Side-chain choices for a minibinder against a CTLH domain-containing protein

How can a small protein cover an oily surface while satisfying the charges around it? This site, on a CTLH domain-containing protein from flowering plants (Mesangiospermae), sets aromatic and aliphatic side chains among acids, bases and amides. The structures and effects described here all come from computational prediction, judged at the binding interface, and none is measured.

The target, possibly one domain of the full protein: MSSLSRELVFLILQFLEEEKFKESVHKLEKESGFYFNMKYFEEKVQAGEWDEVEKYLTGFTKVDDNRYSMKIFFEIRKQKYLEALDRQDKAKAVEILVSDLKVFSTFNEELYKEITQLLTLGNFRYP

The starting binder, 63 residues with three helices: MPSRAEVFQLLVAGLLLEAASDDGSSPERRERRRVLARAVSPESDPDDDVIEEAERLLDRFFD

Predicted structure:
Amino acid sequence: MSSLSRELVFLILQFLEEEKFKESVHKLEKESGFYFNMKYFEEKVQAGEWDEVEKYLTGFTKVDDNRYSMKIFFEIRKQKYLEALDRQDKAKAVEILVSDLKVFSTFNEELYKEITQLLTLGNFRYP
Amino acid sequence: MPSRAEVFQLLVAGLLLEAASDDGSSPERRERRRVLARAVSPESDPDDDVIEEAERLLDRFFD
Repeated sequence: MSSLSRELVFLILQFLEEEKFKESVHKLEKESGFYFNMKYFEEKVQAGEWDEVEKYLTGFTKVDDNRYSMKIFFEIRKQKYLEALDRQDKAKAVEILVSDLKVFSTFNEELYKEITQLLTLGNFRYP
Repeated sequence: MPSRAEVFQLLVAGLLLEAASDDGSSPERRERRRVLARAVSPESDPDDDVIEEAERLLDRFFD
């Protein structure tokens, strides 16, 4: 990877942004890995767009790269689960728990059990 | 349930620790860590106090 390639990606990002190709801007950010757009990242976190937050991050780190990457993706998936519980969408919460969060149970089984038990609390609130 | 602002703080702490780590990976992964480092700490490298605080924020998962 050369400094010329990085400079060219900067110019292309400027062009795409000026032409209002917003989705292309962020896809090129993710695919090139040359620019992490903190403003875009924060915007998606604040909007609760957890799938996009995770997809964007995959251009810069992977869940199994190291313990910090693993913690980052855990916190995203945990928040997605908690928000599903908060809106009383139990089907989605169970889906997140068994598909996205299960992989983390090998690192902290007790925490995974605590997270699972939150499904039970939601049941008590709506007999 | 944490607020989304609190989650953002946790994620930034994780990115800071990722950027500060040295795992000896490929040149591509090291370059991506430099990209993250500039995004989370554009003025200077974080000092040991900032790293320790970030680890405190993230430590519950791996206890």

Each candidate is made from, and compared with, the working design, meaning the best so far. Edited residues always belong to the binder, and the partners they touch belong to the target.

1. Binder Leu58, in helix 3, rests against target Lys71. Is Leu58→Glu predicted to hurt binding? Result: No, binding is essentially unchanged, and the edit is not kept. The glutamate lies against Arg67 and Tyr68 and forms a salt bridge with Arg67, which may offset the lost hydrophobic contact.

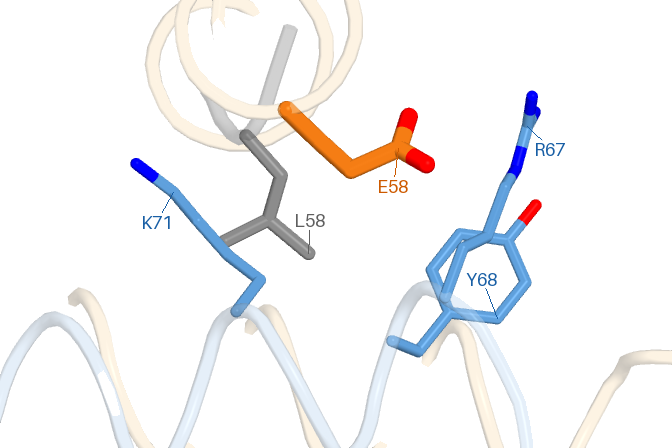
Leu58→Glu beside Arg67, Tyr68 and Lys71, with the old side chain gray, the new one orange and target residues blue. Here and below, any dashes link polar atoms that lie close in one sampled model; some don't hold up in repeat predictions, and the text doesn't count them.

2. Binder Pro2 hydrogen-bonds through its backbone to Gln79, and Phe8 sits among Met38, Phe41, Glu42 and Val45. Arg32 touches Phe60 and the target backbone, while Phe61 meets Lys71 and Phe74. What is the expected affinity change for Pro2→Thr/Phe8→Arg/Arg32→Leu/Phe61→Tyr? Result: A large decrease. No reliable bound arrangement emerges. Putting a charge into Phe8's largely oily niche is a plausible cause, though no edit is isolated.

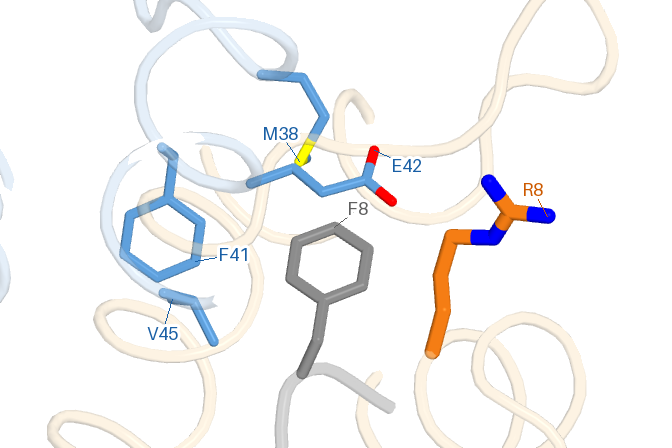
Phe8→Arg, laid onto the earlier design's pose, with target Met38, Phe41, Glu42 and Val45.

3. Binder Arg4, in helix 1, hydrogen-bonds to the backbone of Gln46 and Ala47, lies against Trp50 and pairs with Glu83. Phe62 touches Lys71. Is Arg4→Met/Phe62→Tyr likely to strengthen binding? Result: No, it probably weakens it greatly. The binder cannot be placed with confidence. Methionine offers neither arginine's charge nor its hydrogen-bond donors, a likely cost, although the tyrosine may contribute.

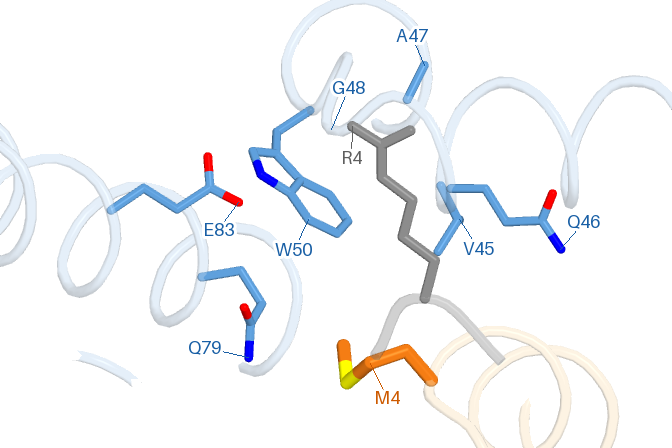
Arg4→Met with target Gln46, Ala47, Trp50 and Glu83.

4. Binder Met1 touches Leu82, Glu83 and Asp86, and Ala39 touches Phe36. Arg4 pairs with Glu83, and Phe61 meets Lys71 and Phe74. Does Met1→Tyr/Arg4→Glu/Ala39→Leu/Phe61→Tyr hurt predicted binding? Result: Yes, severely. The modelled complex is too uncertain to supply contacts. Reversing the charge at position 4 could repel target Glu83, but the other edits may share the blame.

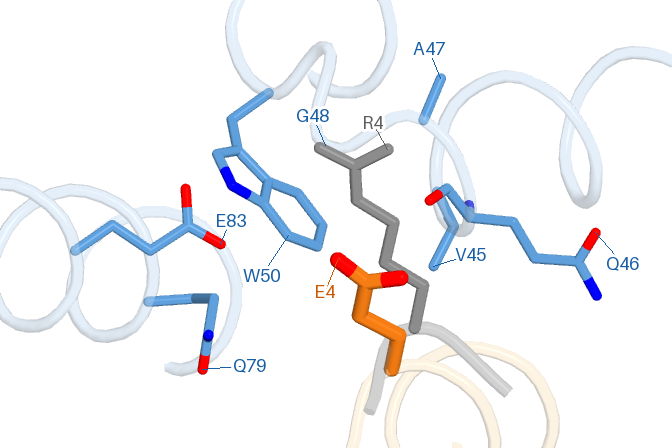
Arg4→Glu with target Gln46, Ala47, Trp50 and Glu83.

5. Binder Ala5 grazes Gln46, Leu36 rests on Phe36 and Phe60, Arg60 has no steady partner, and Phe61 meets Lys71 and Phe74. What affinity change is expected for Ala5→Thr/Leu36→Gly/Arg60→Lys/Phe61→Thr? Result: A large decrease. Thr5 hydrogen-bonds to Gln46 and Thr61 to Glu75, but Gly36 scarcely reaches Phe36, and binder Val35 loses Phe36 and Phe60. The new polar bonds apparently cannot repay the lost hydrophobic cover, and glycine may also loosen helix 2.

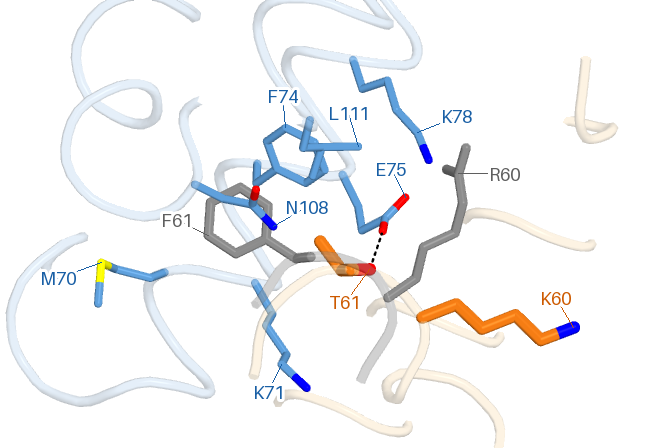
Phe61→Thr and Arg60→Lys with target Lys71, Phe74, Glu75 and Asn108.

6. Binder Leu15, in helix 1, sits against Phe36, Phe41 and Ile72. Is Leu15→Phe likely to strengthen binding? Result: Yes, likely, and this becomes the working design. The ring keeps those partners and also reaches target Met38 and Leu57. This lone edit earns the credit, probably because a larger, flat side chain fills the aromatic-lined hollow more completely.

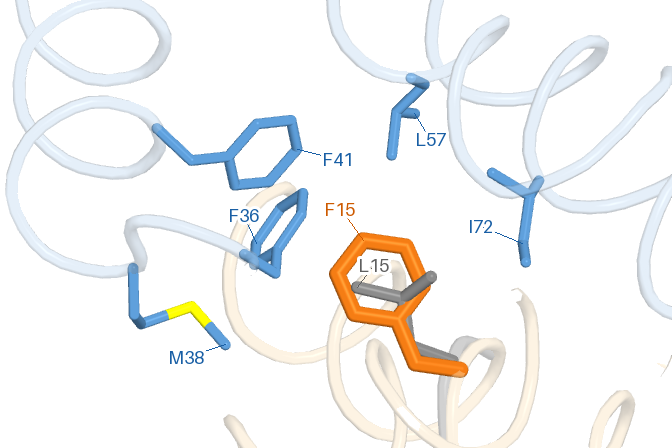
Leu15→Phe among target Phe36, Met38, Phe41, Leu57 and Ile72.

7. Binder Pro42, in helix 2, and Pro46, in a loop, have no steady partners. In helix 3, Leu57 brushes target Lys71, while Leu58 touches it and hydrogen-bonds to it through the backbone. Does Pro42→Arg/Pro46→Val/Leu57→Gln/Leu58→Ile hurt modelled binding? Result: No, it helps, and all four edits are carried forward. Arg42 hydrogen-bonds to His26 and forms a salt bridge with Glu29. Gln57 hydrogen-bonds to Lys71, Ile58 spans Arg67, Tyr68 and Lys71, and Val46 stays free. The gain may come from these added contacts around the hydrophobic centre, in unknown shares.

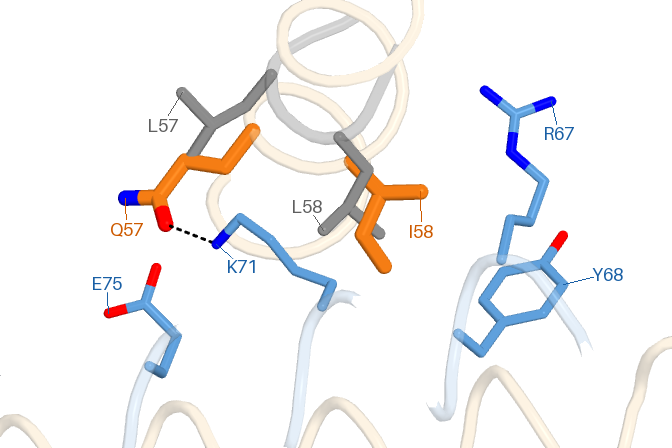
Leu58→Ile and Leu57→Gln with target Arg67, Tyr68, Lys71 and Glu75.

8. Binder Val7 touches Trp50 and Gln79, and Phe8 occupies the niche by Phe41 and Val45. Arg34 skims Gln14 and Glu17, and Ile58 spans Arg67, Tyr68 and Lys71. What is the expected affinity change for Val7→Tyr/Phe8→Asn/Arg34→Leu/Ile58→Asp? Result: A steep decrease. No trustworthy pose is found. Two hydrophobic contact residues become short and polar, and tyrosine may crowd position 7; any of these could be responsible.

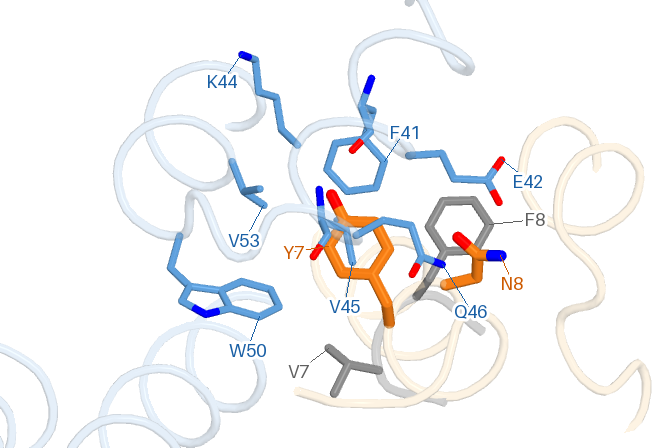
Phe8→Asn and Val7→Tyr, laid onto the earlier design's pose, with target Phe41, Glu42, Val45 and Trp50.

9. Binder Arg4 holds its network around Glu83, Val35 lies on Phe34, Tyr35, Phe36 and Phe60, and Ala39 touches Phe36. Phe62 now meets Arg67, Met70 and Phe107. Is Arg4→Tyr/Val35→Phe/Ala39→Met/Phe62→Val likely to strengthen binding? Result: No, it probably weakens it sharply. The binder's placement becomes uncertain. Arginine's salt bridge is again forfeited, and bulkier residues at 35 and 39 may not fit against the target's aromatic loop.

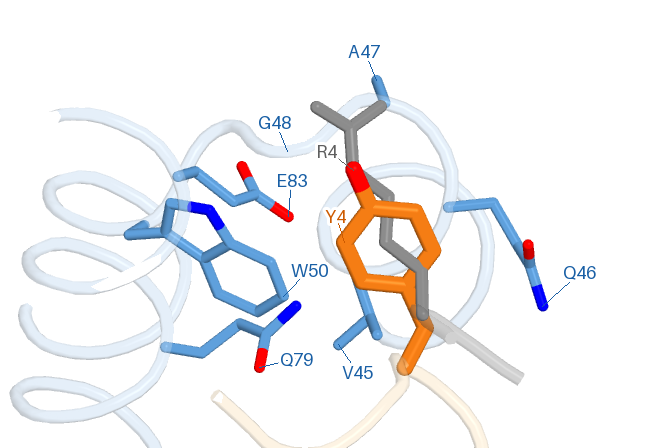
Arg4→Tyr, laid onto the earlier design's pose, with target Gln46, Trp50 and Glu83.

10. Binder Phe8, in helix 1, contacts Met38, Phe41, Glu42 and Val45. Does Phe8→Leu hurt predicted binding? Result: No, binding is essentially unchanged, and Phe8 stays. Leucine keeps every partner except Met38. Taken with the arginine and asparagine candidates, this suggests that the position needs hydrophobic bulk but can do without a ring.

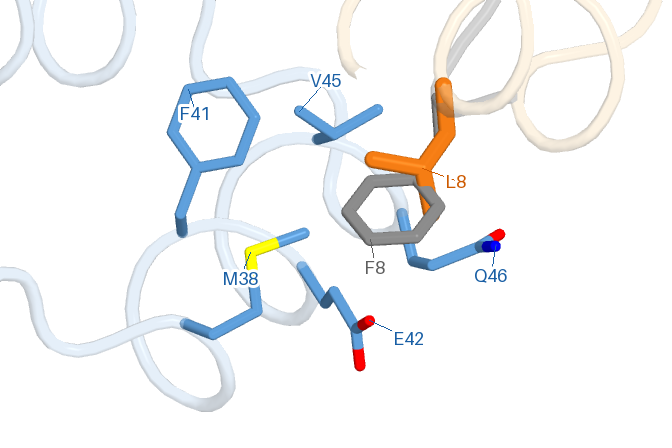
Phe8→Leu with target Met38, Phe41, Glu42 and Val45.

11. Binder Arg4 bonds to Glu83 and the target backbone, and Phe15 fills the hollow by Phe36 and Phe41. Glu31 touches Phe10 and Leu13, and Arg34 skims Gln14 and Glu17. What affinity change is expected for Arg4→Met/Phe15→Ile/Glu31→Met/Arg34→Ile? Result: A large decrease. Met4 touches Trp50 and Gln79 without polar bonds, Ile15 only grazes Ile72, Met31 keeps Phe10, and Ile34 has no steady partner. The losses at positions 4 and 15 seem the likeliest causes.

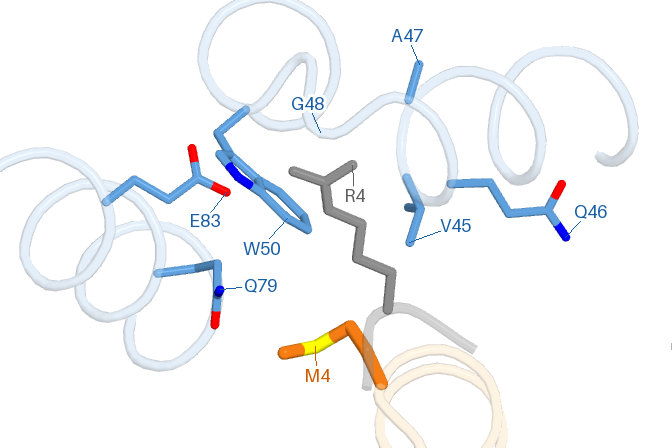
Arg4→Met with target Gln46, Trp50, Gln79 and Glu83.

12. Binder Leu11, in helix 1, nestles against Phe41, Ile72 and Ile76. Is Leu11→Arg likely to strengthen binding? Result: No, it probably weakens it greatly. The arginine finds no stable partner and the binder shifts, breaking contacts made by its Met1 and Pro2. This edit alone is responsible, presumably because the oily patch offers nothing to compensate a buried charge.

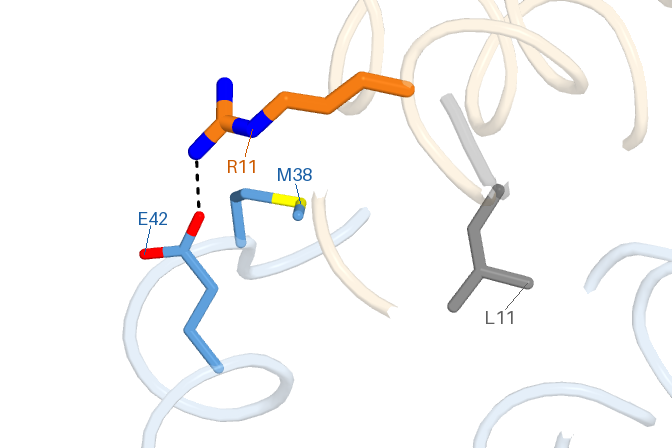
Leu11→Arg, with the old binder laid onto the new pose, near target Met38 and Glu42.

13. Binder Pro2 bonds through its backbone to Gln79, and Val40, in helix 2, rests on Met38. Does Pro2→Ser/Val40→Glu hurt computed binding? Result: Yes, badly. Ser2 keeps the backbone bond, but Glu40 hardly reaches Met38; binder Val12 also loses Met38, and Met1 loses its packing against Glu83. Poorer cover of target Met38 or a floppier amino terminus may matter, though these modest changes do not fully explain so large a drop.

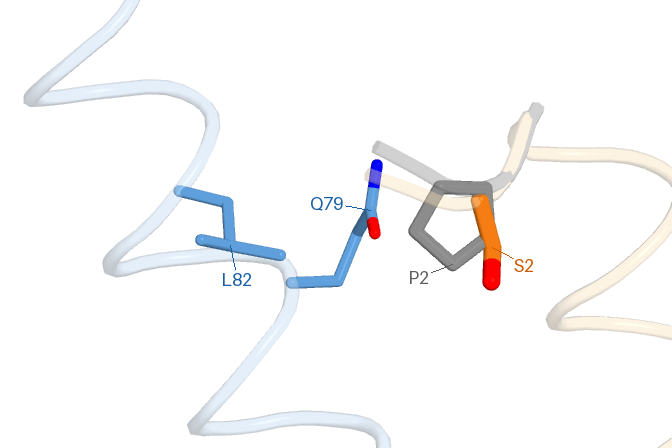
Pro2→Ser with target Gln79 and Leu82.

14. Binder Met1 touches Leu82, Glu83 and Asp86, and Asp23 hydrogen-bonds to Asn66. Arg42 engages His26 and Glu29, and Phe62 meets Arg67, Met70 and Phe107. What is the expected affinity change for Met1→Lys/Asp23→Tyr/Arg42→Gln/Phe62→Asp? Result: A decrease. Lys1 pairs with Asp86 and Asp62 with Arg67, but Tyr23 and Gln42 make no lasting contact, and position 62 gives up Met70 and Phe107. The new salt bridges appear to be worth less than what is lost.

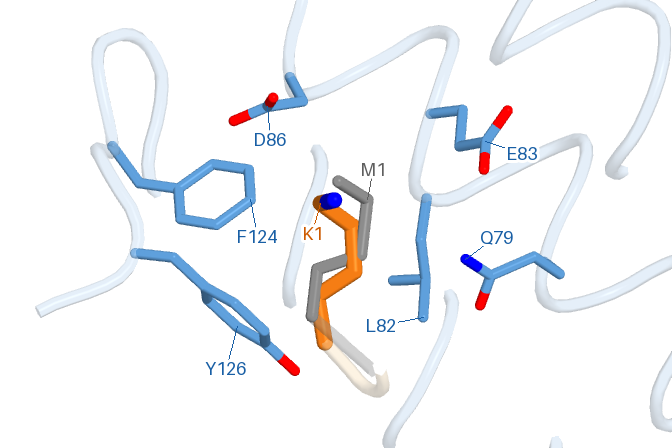
Met1→Lys with target Leu82, Glu83 and Asp86.

15. Binder Arg60, in helix 3, only brushes Asn108. Is Arg60→Lys likely to strengthen binding? Result: No, it is probably neutral, and Arg60 stays. Lysine keeps the same charge and the same glancing contact. This suggests that the loss in candidate 5 comes from the other edits there.

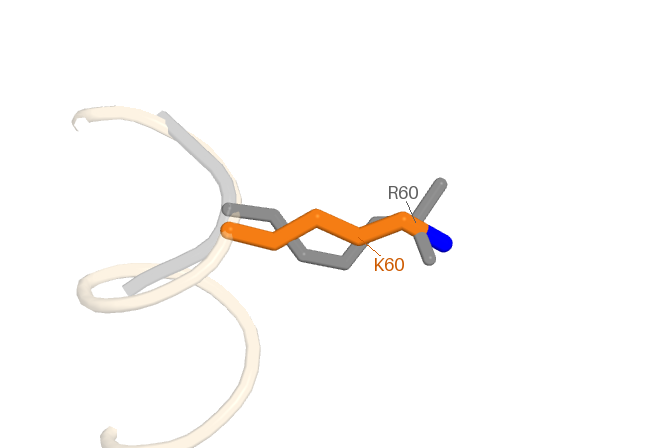
Arg60→Lys, with no target residue close enough to be drawn.

16. Binder Arg29, in helix 2, forms a salt bridge with Asp65, and Ile58 lies against Arg67, Tyr68 and Lys71. Does Arg29→Thr/Ile58→Val hurt predicted binding? Result: No, it helps, and both edits enter the working design. Val58 keeps the same partners, while Thr29 loses the salt bridge and scarcely reaches Asp65. The contacts do not explain the gain, and neither edit can be credited alone.

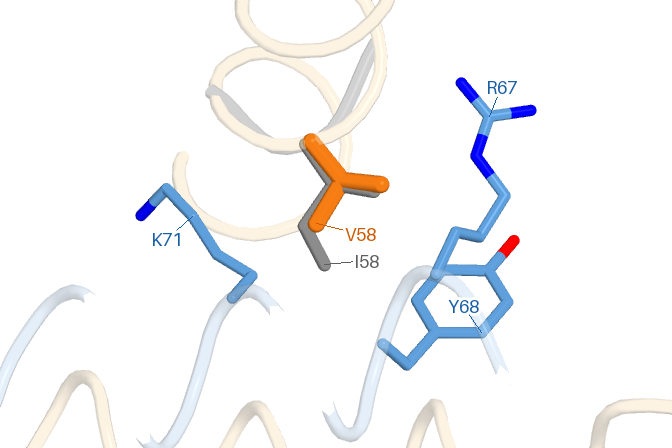
Ile58→Val with target Arg67, Tyr68 and Lys71.

17. In the binder's helix 1, Ala5 grazes Gln46 and Leu10 grazes Glu75. What affinity change is expected for Ala5→Glu/Leu10→Phe? Result: None to speak of, and neither edit is kept. Glu5 hydrogen-bonds to Gln46 but sits near the like-charged Glu42. The new phenylalanine meets Lys71 and Glu75, while binder Gln57 loses its bond to Lys71. Gains and costs plausibly cancel.

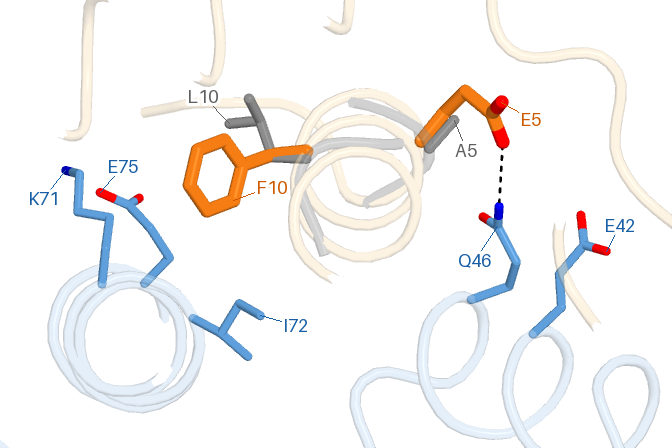
Leu10→Phe and Ala5→Glu with target Glu42, Gln46, Lys71 and Glu75.

18. Binder Pro2 bonds to Gln79, and Phe15 contacts target Phe36, Phe41, Leu57 and Ile72. Asp23 bonds to Asn66, and Arg32 lies on Phe60. Is Pro2→Ile/Phe15→Leu/Asp23→Ala/Arg32→Asp likely to strengthen binding? Result: No, it probably weakens it. Ile2 and Asp32 keep those positions' contacts, but Leu15 loses Phe36 and Ala23 releases Asn66. Undoing the edit from candidate 6 likely accounts for part of the decline.

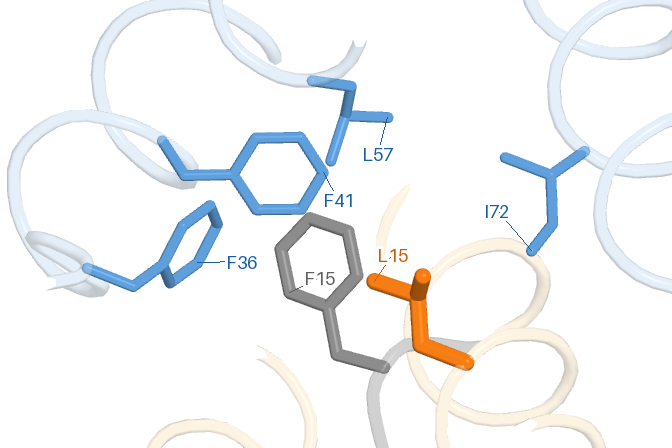
Phe15→Leu with target Phe36, Phe41, Leu57 and Ile72.

19. Binder Val7 touches Trp50 and Gln79, while Ser25, in a loop, has no steady partner. Does Val7→Leu/Ser25→Thr hurt modelled binding? Result: No, binding is essentially unchanged, and the working design stands. Leu7 keeps both partners and adds Glu75, and Thr25 remains free. Position 7 seems to accept a slightly larger aliphatic group without clear benefit.

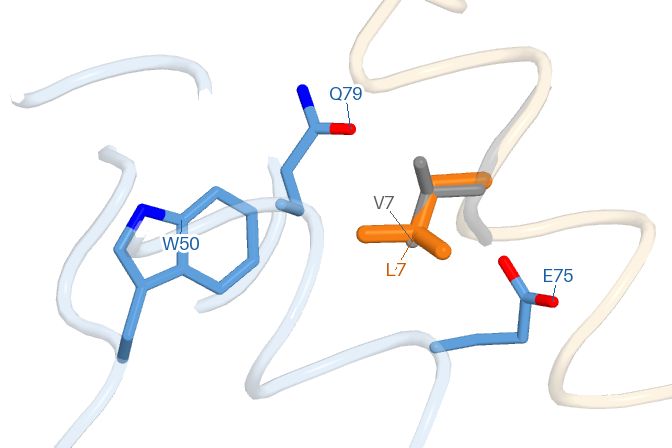
Val7→Leu with target Trp50, Glu75 and Gln79.

The best design overall is candidate 16, which carries Leu15→Phe/Arg29→Thr/Pro42→Arg/Pro46→Val/Leu57→Gln/Leu58→Val relative to the start. It is predicted to bind far better than the starting binder, and its interface is modelled with confidence.

Its sequence: MPSRAEVFQLLVAGFLLEAASDDGSSPETRERRRVLARAVSRESDVDDDVIEEAERQVDRFFD

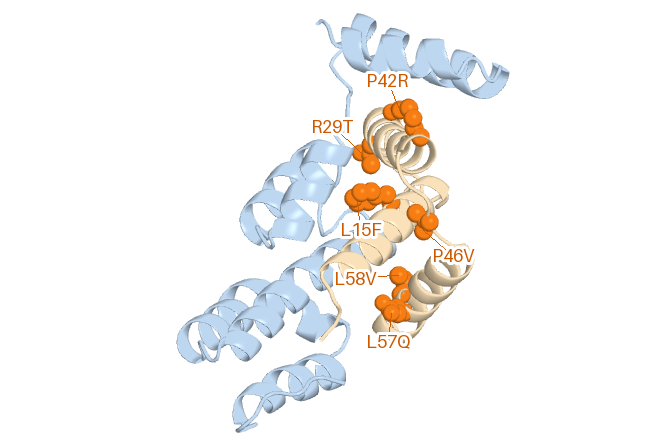
The whole final complex, with the target pale blue, the binder pale orange and side chains that differ from the start as orange spheres.

The predictions favor a hydrophobic face on binder helix 1: valine or leucine at 7, phenylalanine or leucine at 8, leucine at 11 and phenylalanine at 15. Together these cover the target surface around Phe36, Phe41, Trp50 and Ile72. Single edits make the case clearest at 11 and 15. Binder Val35, Leu36, Ala39 and Val40 extend the cover from helix 2, and Val58, Phe61 and Phe62 do so from helix 3.

Around this centre, the predictions favor matched polar groups: binder Arg4 against Glu83 and the target backbone, Arg42 against His26 and Glu29, Asp23 against Asn66, and Gln57 against Lys71. Every candidate lacking Arg4 fares far worse, although each carries other edits too.

They disfavor arginine at 11 and, on the weaker evidence of combined edits, polar residues at 8 or 40, glycine at 36 and loss of the rings at 61 or 62. An added salt bridge or hydrogen bond does not by itself promise better predicted binding, especially when it costs hydrophobic contact.